Scientist: The target is an ABM domain-containing protein from Sordariomycetes, possibly just one domain of it, and the binder is a nanobody.

The target sequence is MFVLVPLCDVPSREKSDRLLELIARIAPFTARSEPECRAYAWFRNAEDTDAVPGHWVRGIEVYETQEANRETHRAGEAYREFRAAVAAEGLLNGYPDMRFWRATGVGFLTRAPINMMADREATKNQYIIVQDLSPKQGAKSKVLDTLGSVVNSVESVSSVGSFWVLERENKEDGDDVIVFARFDCKNSYEAFMATDAGQTWKTVGDLCQAALTTTWTEAGIGFLGR

The starting nanobody is DVQLVESGGGLVHPGGSLRLSCAASGRISDEHSMGWFRQAPGKDREFVAAISGYDDSTYYADSVQGRFTISRDNDKNSVYLQMNSLKPEDTAVYYCAAVLYRPFGGDGFKVLYWGRGTQVTVSS

Predicted complex (target, then binder):
Amino acid sequence: MFVLVPLCDVPSREKSDRLLELIARIAPFTARSEPECRAYAWFRNAEDTDAVPGHWVRGIEVYETQEANRETHRAGEAYREFRAAVAAEGLLNGYPDMRFWRATGVGFLTRAPINMMADREATKNQYIIVQDLSPKQGAKSKVLDTLGSVVNSVESVSSVGSFWVLERENKEDGDDVIVFARFDCKNSYEAFMATDAGQTWKTVGDLCQAALTTTWTEAGIGFLGR
Amino acid sequence: DVQLVESGGGLVHPGGSLRLSCAASGRISDEHSMGWFRQAPGKDREFVAAISGYDDSTYYADSVQGRFTISRDNDKNSVYLQMNSLKPEDTAVYYCAAVLYRPFGGDGFKVLYWGRGTQVTVSS
Repeated sequence: MFVLVPLCDVPSREKSDRLLELIARIAPFTARSEPECRAYAWFRNAEDTDAVPGHWVRGIEVYETQEANRETHRAGEAYREFRAAVAAEGLLNGYPDMRFWRATGVGFLTRAPINMMADREATKNQYIIVQDLSPKQGAKSKVLDTLGSVVNSVESVSSVGSFWVLERENKEDGDDVIVFARFDCKNSYEAFMATDAGQTWKTVGDLCQAALTTTWTEAGIGFLGR
Repeated sequence: DVQLVESGGGLVHPGGSLRLSCAASGRISDEHSMGWFRQAPGKDREFVAAISGYDDSTYYADSVQGRFTISRDNDKNSVYLQMNSLKPEDTAVYYCAAVLYRPFGGDGFKVLYWGRGTQVTVSS
């Protein structure tokens, strides 16, 4: 699978609303007409920090192949309208984080298909965690082993809808790891972090030269799984 | 590994135009951007323009917006910078670069490969 976890430097709250409005036009077409797109979802920042300001936005996009993104998704009219608007309206301050990711085999994208556009009451309180990890030299396998232990505990925790561990598509581009986690609400996330599994998850930072955990809220845009 | 080779620099009068070219030897991943940086004497190297390998979106420093145009030719593995309405303050060594997005918030581009640079001089 070919995975993107975009992080977009958007200049203002007003422009983030506009960007998400444009993406909201893409998502329904992708859900109905792009069977090789396995997930397409975009989120608002739940926090406002110096490192990741509150008006930045993030998404997750999952395709069976890179061609499904390049040749099918990006050929769509709504996508081209989005690109034109980004350029004309100055919706991004710079090139977003578009690193290419693949599944490590640790964790899962979703337990069952979920449509945020249709199932608003079931999804509106979802709390998304994206953890960006840079392992210390030689430590990537231990990072993956530790996250594997967390995932074993997560399998019995129904409030966790996603816990997915990703690595760079091309190993020559780096040893970076991303964790995509989704909780049914913020309180469930906080409760999980107090458990033994949540404490194990915290120890991952000790294996990394850099780590950044960011939190995101559901915006009614997109779907996970089919 | 990848080598970046710039050409097209030179001396030009204010108001004139130049077109810089950069050819890459070897594969550059579509997740990378190609771009141009410049360094004037006594100053830090600064961002000029970039074009995304992902979707060809373009980004410009405020000081060159509307005057410079970046483009790429994927078949030739090349990127170009059309510089119009040149000013004396555009005088610098211009470097082609292959870049990745900053992996942890706000820190700027991570440059994977630099070219050797080409001199652009705008003078009366």

Numbering runs sequentially along each chain, with no antibody scheme. What is the site like?

Colleague: It spans helices, strands and loops, mixing aromatics such as target Tyr95 and Phe100 with charged residues such as Arg70, Arg74 and Asp173. Every structure and outcome here is computed, not measured.

Scientist: The first candidate is p.Ser29Ala/p.Tyr54Leu. Binder Ser29 grazes target Asp173. Tyr54, in CDR2, packs against target Leu4, Asn69, Arg74, Met98 and Phe100, hydrogen bonding to Asn69 and, through its backbone, to Arg74. Is predicted binding worse or better?

Colleague: Far worse, with no reliable pose. Leucine lacks the ring and hydroxyl, which I suspect matters most, though the mutations aren't separated. We keep the starting sequence as the working design.

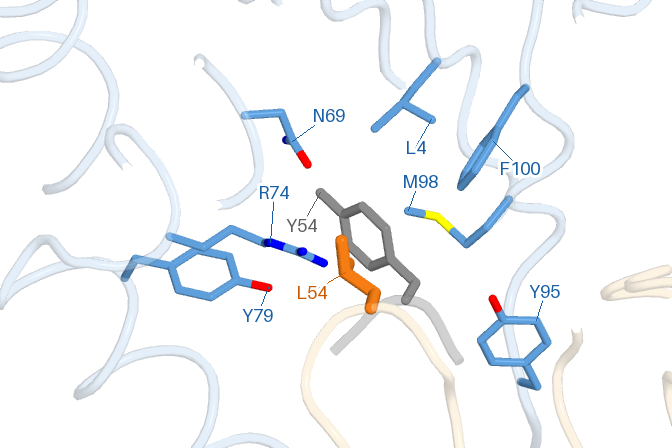
The p.Tyr54Leu mutation laid onto the earlier pose near target Asn69, Arg74 and Phe100, with the old side chain gray, the new orange and target residues blue. These views use one predicted model apiece and draw its polar contacts as dashes; the text follows the consensus of the predictions, so the two can differ.

Scientist: Binder Arg27, in CDR1, only brushes target Asn170. Identify the impact of p.Arg27Tyr on predicted binding strength.

Colleague: It is essentially unaffected, so Arg27 stays. The tyrosine finds no steady partner, though binder Asp30 gains a hydrogen bond to target Gln66. Position 27 looks peripheral.

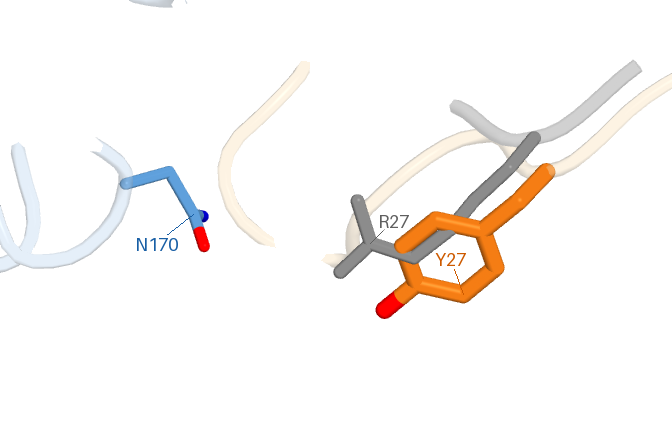
The p.Arg27Tyr mutation beside target Asn170.

Scientist: What does p.Tyr54Lys, replacing the ring between target Asn69, Arg74 and Phe100, do to modelled affinity?

Colleague: It lowers it sharply, and no convincing pose emerges. A flexible, positive chain probably substitutes poorly for a ring, especially beside Arg74. Tyr54 stays.

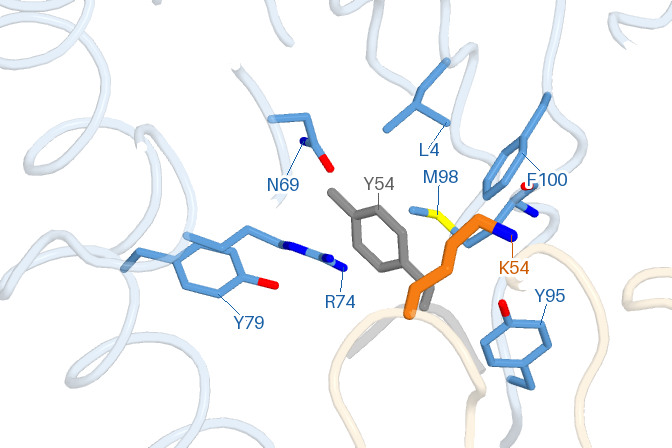
The p.Tyr54Lys mutation laid onto the earlier pose near target Asn69, Arg74 and Phe100.

Scientist: Hypothetically, would p.Tyr54Trp, in that same pocket, make the binder worse or better?

Colleague: Worse, by prediction, so we leave it. Tryptophan keeps target Phe100 and the Asn69 hydrogen bond and reaches Phe2, Gln66 and Arg70, but loses Leu4, Arg74 and Met98. An aromatic seems to preserve docking, with the larger ring fitting less well.

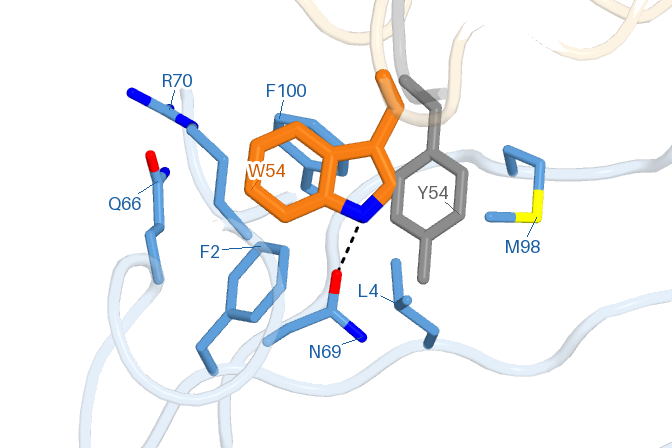
The p.Tyr54Trp mutation among target Phe2, Gln66, Asn69, Arg70 and Phe100.

Scientist: Binder His32 barely reaches target Asp173, while Tyr59 rests on target Gly94 and Tyr95. In your view, is p.His32Lys/p.Tyr59Gln a gain or a loss?

Colleague: Seemingly a wash in the predictions, so neither is kept. Lys32 forms a salt bridge with Asp173, but Gln59 only skims Tyr95, and binder Tyr101 loses target Pro96. The effects may cancel, or each may be small.

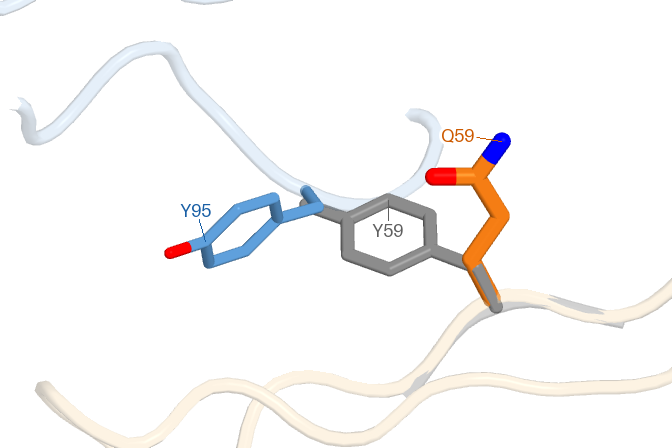
The p.Tyr59Gln mutation beside target Tyr95, with the old binder laid onto the new pose.

Scientist: Binder Asp55, in CDR2, hydrogen bonds to target Tyr79. Is predicted binding worse or better with p.Asp55Val?

Colleague: Worse, so Asp55 stays. Valine packs on target Arg74 but cannot make that hydrogen bond, and binder Tyr54 loses Leu4 and its backbone bond to Arg74. A carboxylate probably suits these arginine-rich surroundings better.

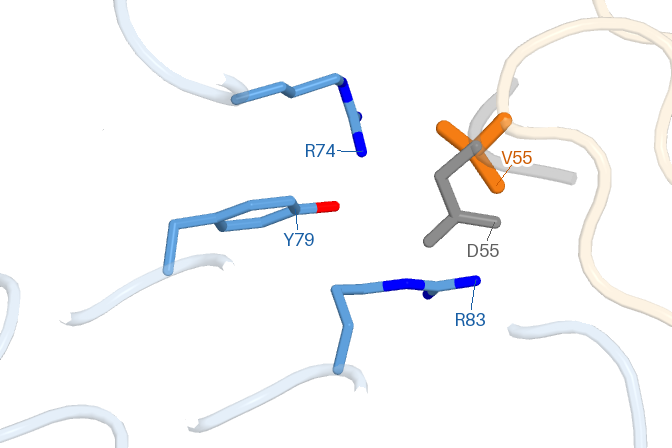
The p.Asp55Val mutation near target Arg74, Tyr79 and Arg83.

Scientist: Binder Asp30 forms a salt bridge with target Arg70 and touches Phe100, and Tyr54 fills its pocket by Asn69. Identify the predicted impact of p.Asp30Ile/p.Tyr54Arg.

Colleague: Binding strength decreases greatly, with no dependable pose, and both are discarded. Isoleucine cannot pair with Arg70, and arginine brings positive charge toward target Arg74. Either could be responsible.

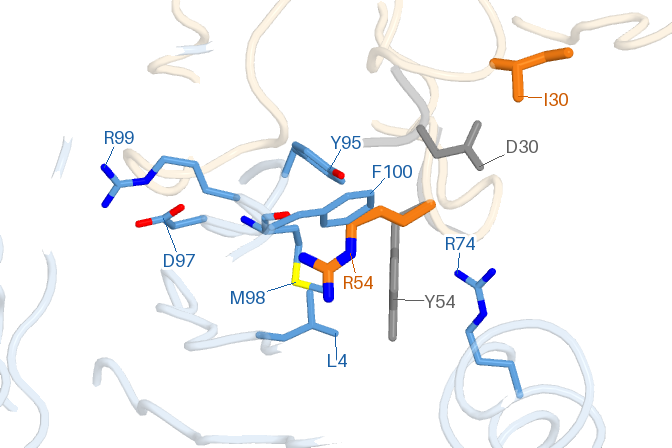
The p.Asp30Ile/p.Tyr54Arg pair laid onto the earlier pose near target Arg74, Met98 and Phe100.

Scientist: Back to binder Asp55 and its bond to target Tyr79. What does p.Asp55Leu do to expected affinity?

Colleague: It lowers it, so we keep aspartate. Leucine packs on target Pro96 and Met98. Binder Ser29 gains a hydrogen bond to Asp173, while Tyr54 trades packing on Leu4 and Arg74 for Gln66. As with valine, nonpolar contact apparently cannot repay a lost polar bond and a disturbed neighbour.

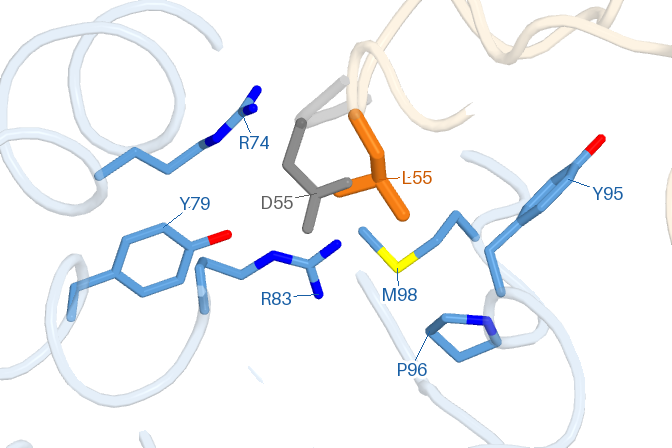
The p.Asp55Leu mutation near target Arg74, Tyr79, Pro96 and Met98.

Scientist: Binder Phe104, in CDR3, lies across target strand residues Asp132, Ser134, Ala210, Ala211 and Leu212. Would p.Phe104Tyr make binding worse or better?

Colleague: Neither, as computed, so Phe104 remains. Tyrosine keeps only Asp132 and Leu212, while binder Arg27 gains packing on target Asn170 and a salt bridge with Glu172. The hydroxyl seems tolerated but offers no evident benefit.

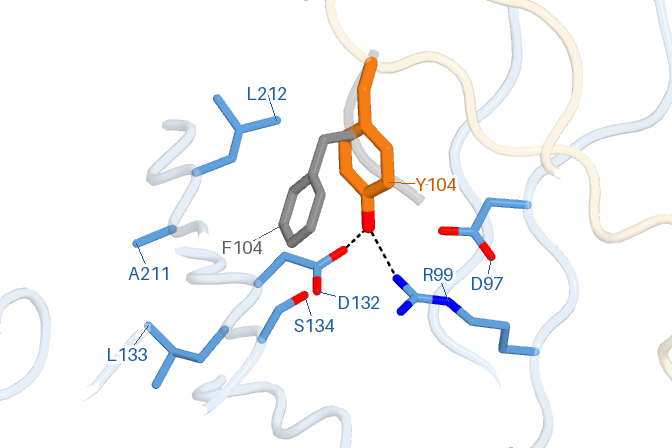
The p.Phe104Tyr mutation near target Asp132, Ser134 and Leu212.

Scientist: In CDR1, Glu31 packs on target Arg99 and Phe100, bonds to Phe100's backbone and forms a salt bridge with Arg168. Its own backbone bonds to Tyr95, and its charge sits near the similarly charged Asp173, which binder His32 grazes. Is p.Glu31Asp/p.His32Tyr a gain or a loss?

Colleague: Seemingly a gain in predicted binding, and both join the working design. Asp31 keeps all those interactions except the Tyr95 bond. Tyr32 packs on Asp173 and hydrogen bonds to it. Binder Leu100 gains target Arg99 and binder Arg102 pairs with target Asp176, while Tyr101 loses Pro96. Firmer contact with Asp173 may help, but neither mutation can be credited alone.

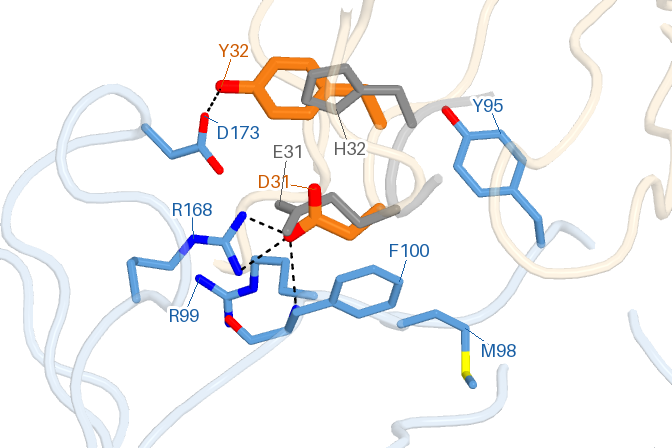
The p.Glu31Asp/p.His32Tyr pair near target Arg99, Phe100, Arg168 and Asp173.

Scientist: In CDR3, Tyr101 now packs on target Asp97, and Gly105 has no steady partner. Is modelled binding worse or better with p.Tyr101Pro/p.Gly105Ser?

Colleague: Worse, and neither is kept. Proline touches target Tyr95, Pro96 and Asp97, while serine finds nothing lasting. The contacts don't explain the loss; both changes may restrict the loop's backbone.

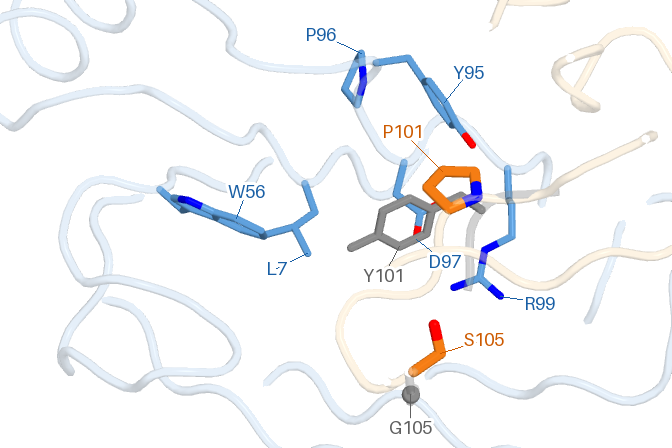
The p.Tyr101Pro/p.Gly105Ser pair near target Tyr95, Pro96 and Asp97.

Scientist: Binder Asp30 currently rests on target Phe100, and Ser33 on target Tyr95. Identify the predicted impact of p.Asp30Ile/p.Ser33Asp.

Colleague: Binding strength drops steeply and no credible pose remains, so we drop both. Pressing a carboxylate against an aromatic ring could be costly, as could losing the acid at 30.

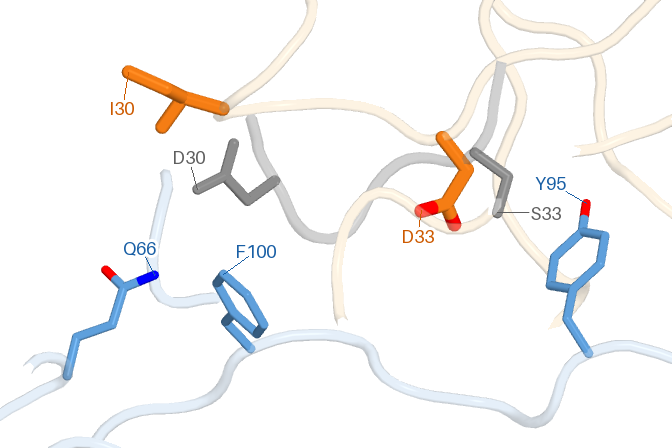
The p.Asp30Ile/p.Ser33Asp pair laid onto the earlier pose near target Gln66, Tyr95 and Phe100.

Scientist: What does p.Tyr101Pro alone, replacing the ring on target Asp97, do to computed affinity?

Colleague: It lowers it, so Tyr101 stays. Proline touches only target Tyr95, and binder Pro103 loses target Asp132. Proline thus hurts without the serine, perhaps by bending CDR3 unfavorably.

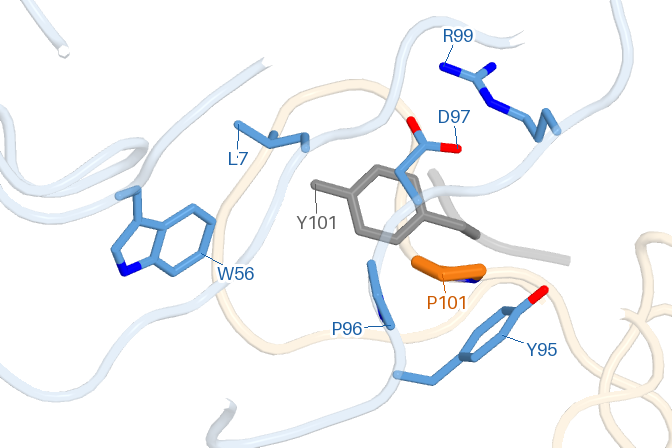
The p.Tyr101Pro mutation near target Tyr95, Pro96 and Asp97.

Scientist: Binder Asp31 holds target Arg99, Phe100 and Arg168, and Tyr54 bonds to target Asn69 and Arg74. Hypothetically, would p.Asp31Phe/p.Tyr54Asp be worse or better?

Colleague: Far worse in the prediction, with no trustworthy pose, so neither is adopted. Phenylalanine cannot make the Arg168 salt bridge, and aspartate probably leaves the ring's pocket underfilled. Their shares can't be separated.

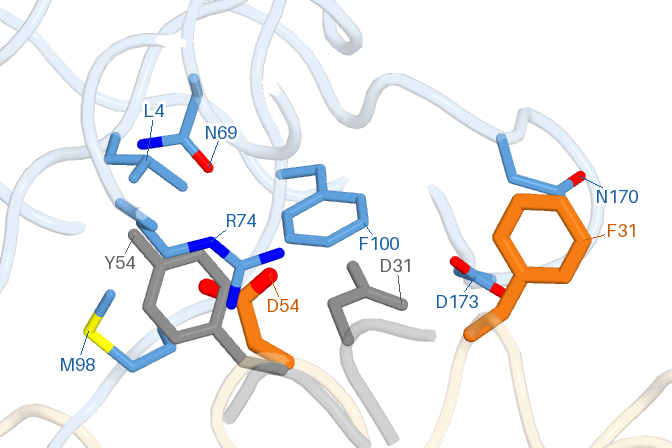
The p.Asp31Phe/p.Tyr54Asp pair laid onto the earlier pose near target Asn69, Arg74, Phe100 and Asp173.

Scientist: Binder Ser33 sits against target Tyr95. Is p.Ser33Leu a gain or a loss, in your view?

Colleague: A predicted gain, and it enters the working design. Leucine still packs on Tyr95, plausibly covering the ring better, and the pose shifts. The backbones of binder Gly53 and Tyr54 now hydrogen bond to target Arg70. Tyr54 also gains Gln66, giving up Leu4, Met98 and its backbone bond to Arg74. That resettling may contribute too.

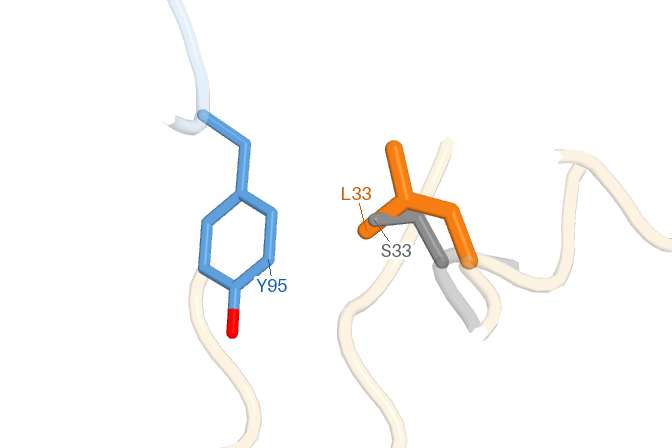
The p.Ser33Leu mutation beside target Tyr95.

Scientist: Which design comes out best overall?

Colleague: The one carrying p.Glu31Asp/p.His32Tyr/p.Ser33Leu. It is predicted to bind far better than the start, with a confidently modelled interface.

Its sequence is DVQLVESGGGLVHPGGSLRLSCAASGRISDDYLMGWFRQAPGKDREFVAAISGYDDSTYYADSVQGRFTISRDNDKNSVYLQMNSLKPEDTAVYYCAAVLYRPFGGDGFKVLYWGRGTQVTVSS

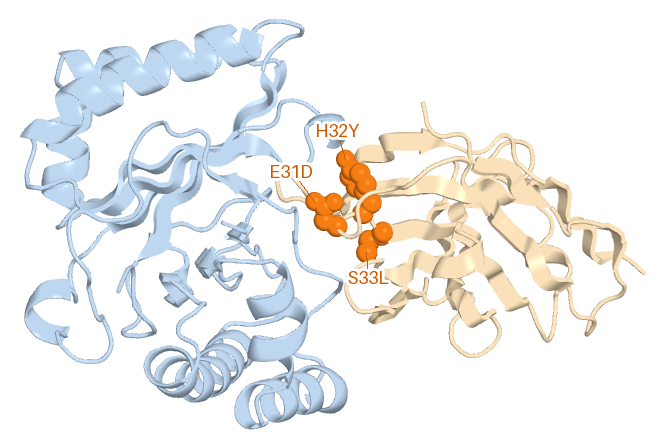
The final complex, with the target pale blue, the binder pale orange and side chains that differ from the start as orange spheres.

Scientist: So what does this target want from a binder?

Colleague: The predictions favor tyrosine at binder position 54, packed among target Phe2, Gln66, Arg70, Arg74 and Phe100 and bonded to Asn69. They favor acids facing the target's arginines: in the final model, binder Asp30 pairs with Arg70, Asp31 with Arg168, and Asp55 with Arg74 and Arg83. Target Asp173 is met by a hydrogen-bonding tyrosine at 32, and target Tyr95 by a nonpolar leucine at 33 alongside binder Tyr59. In CDR3, an aromatic at 104 covers the strands around target Leu212.

They disfavor aliphatic or charged residues at 54 and, less severely, tryptophan, along with valine or leucine at 55 and proline at 101. Hydrophobic residues at 30 or 31 and an acid at 33 also look risky, although that evidence comes only from paired mutations.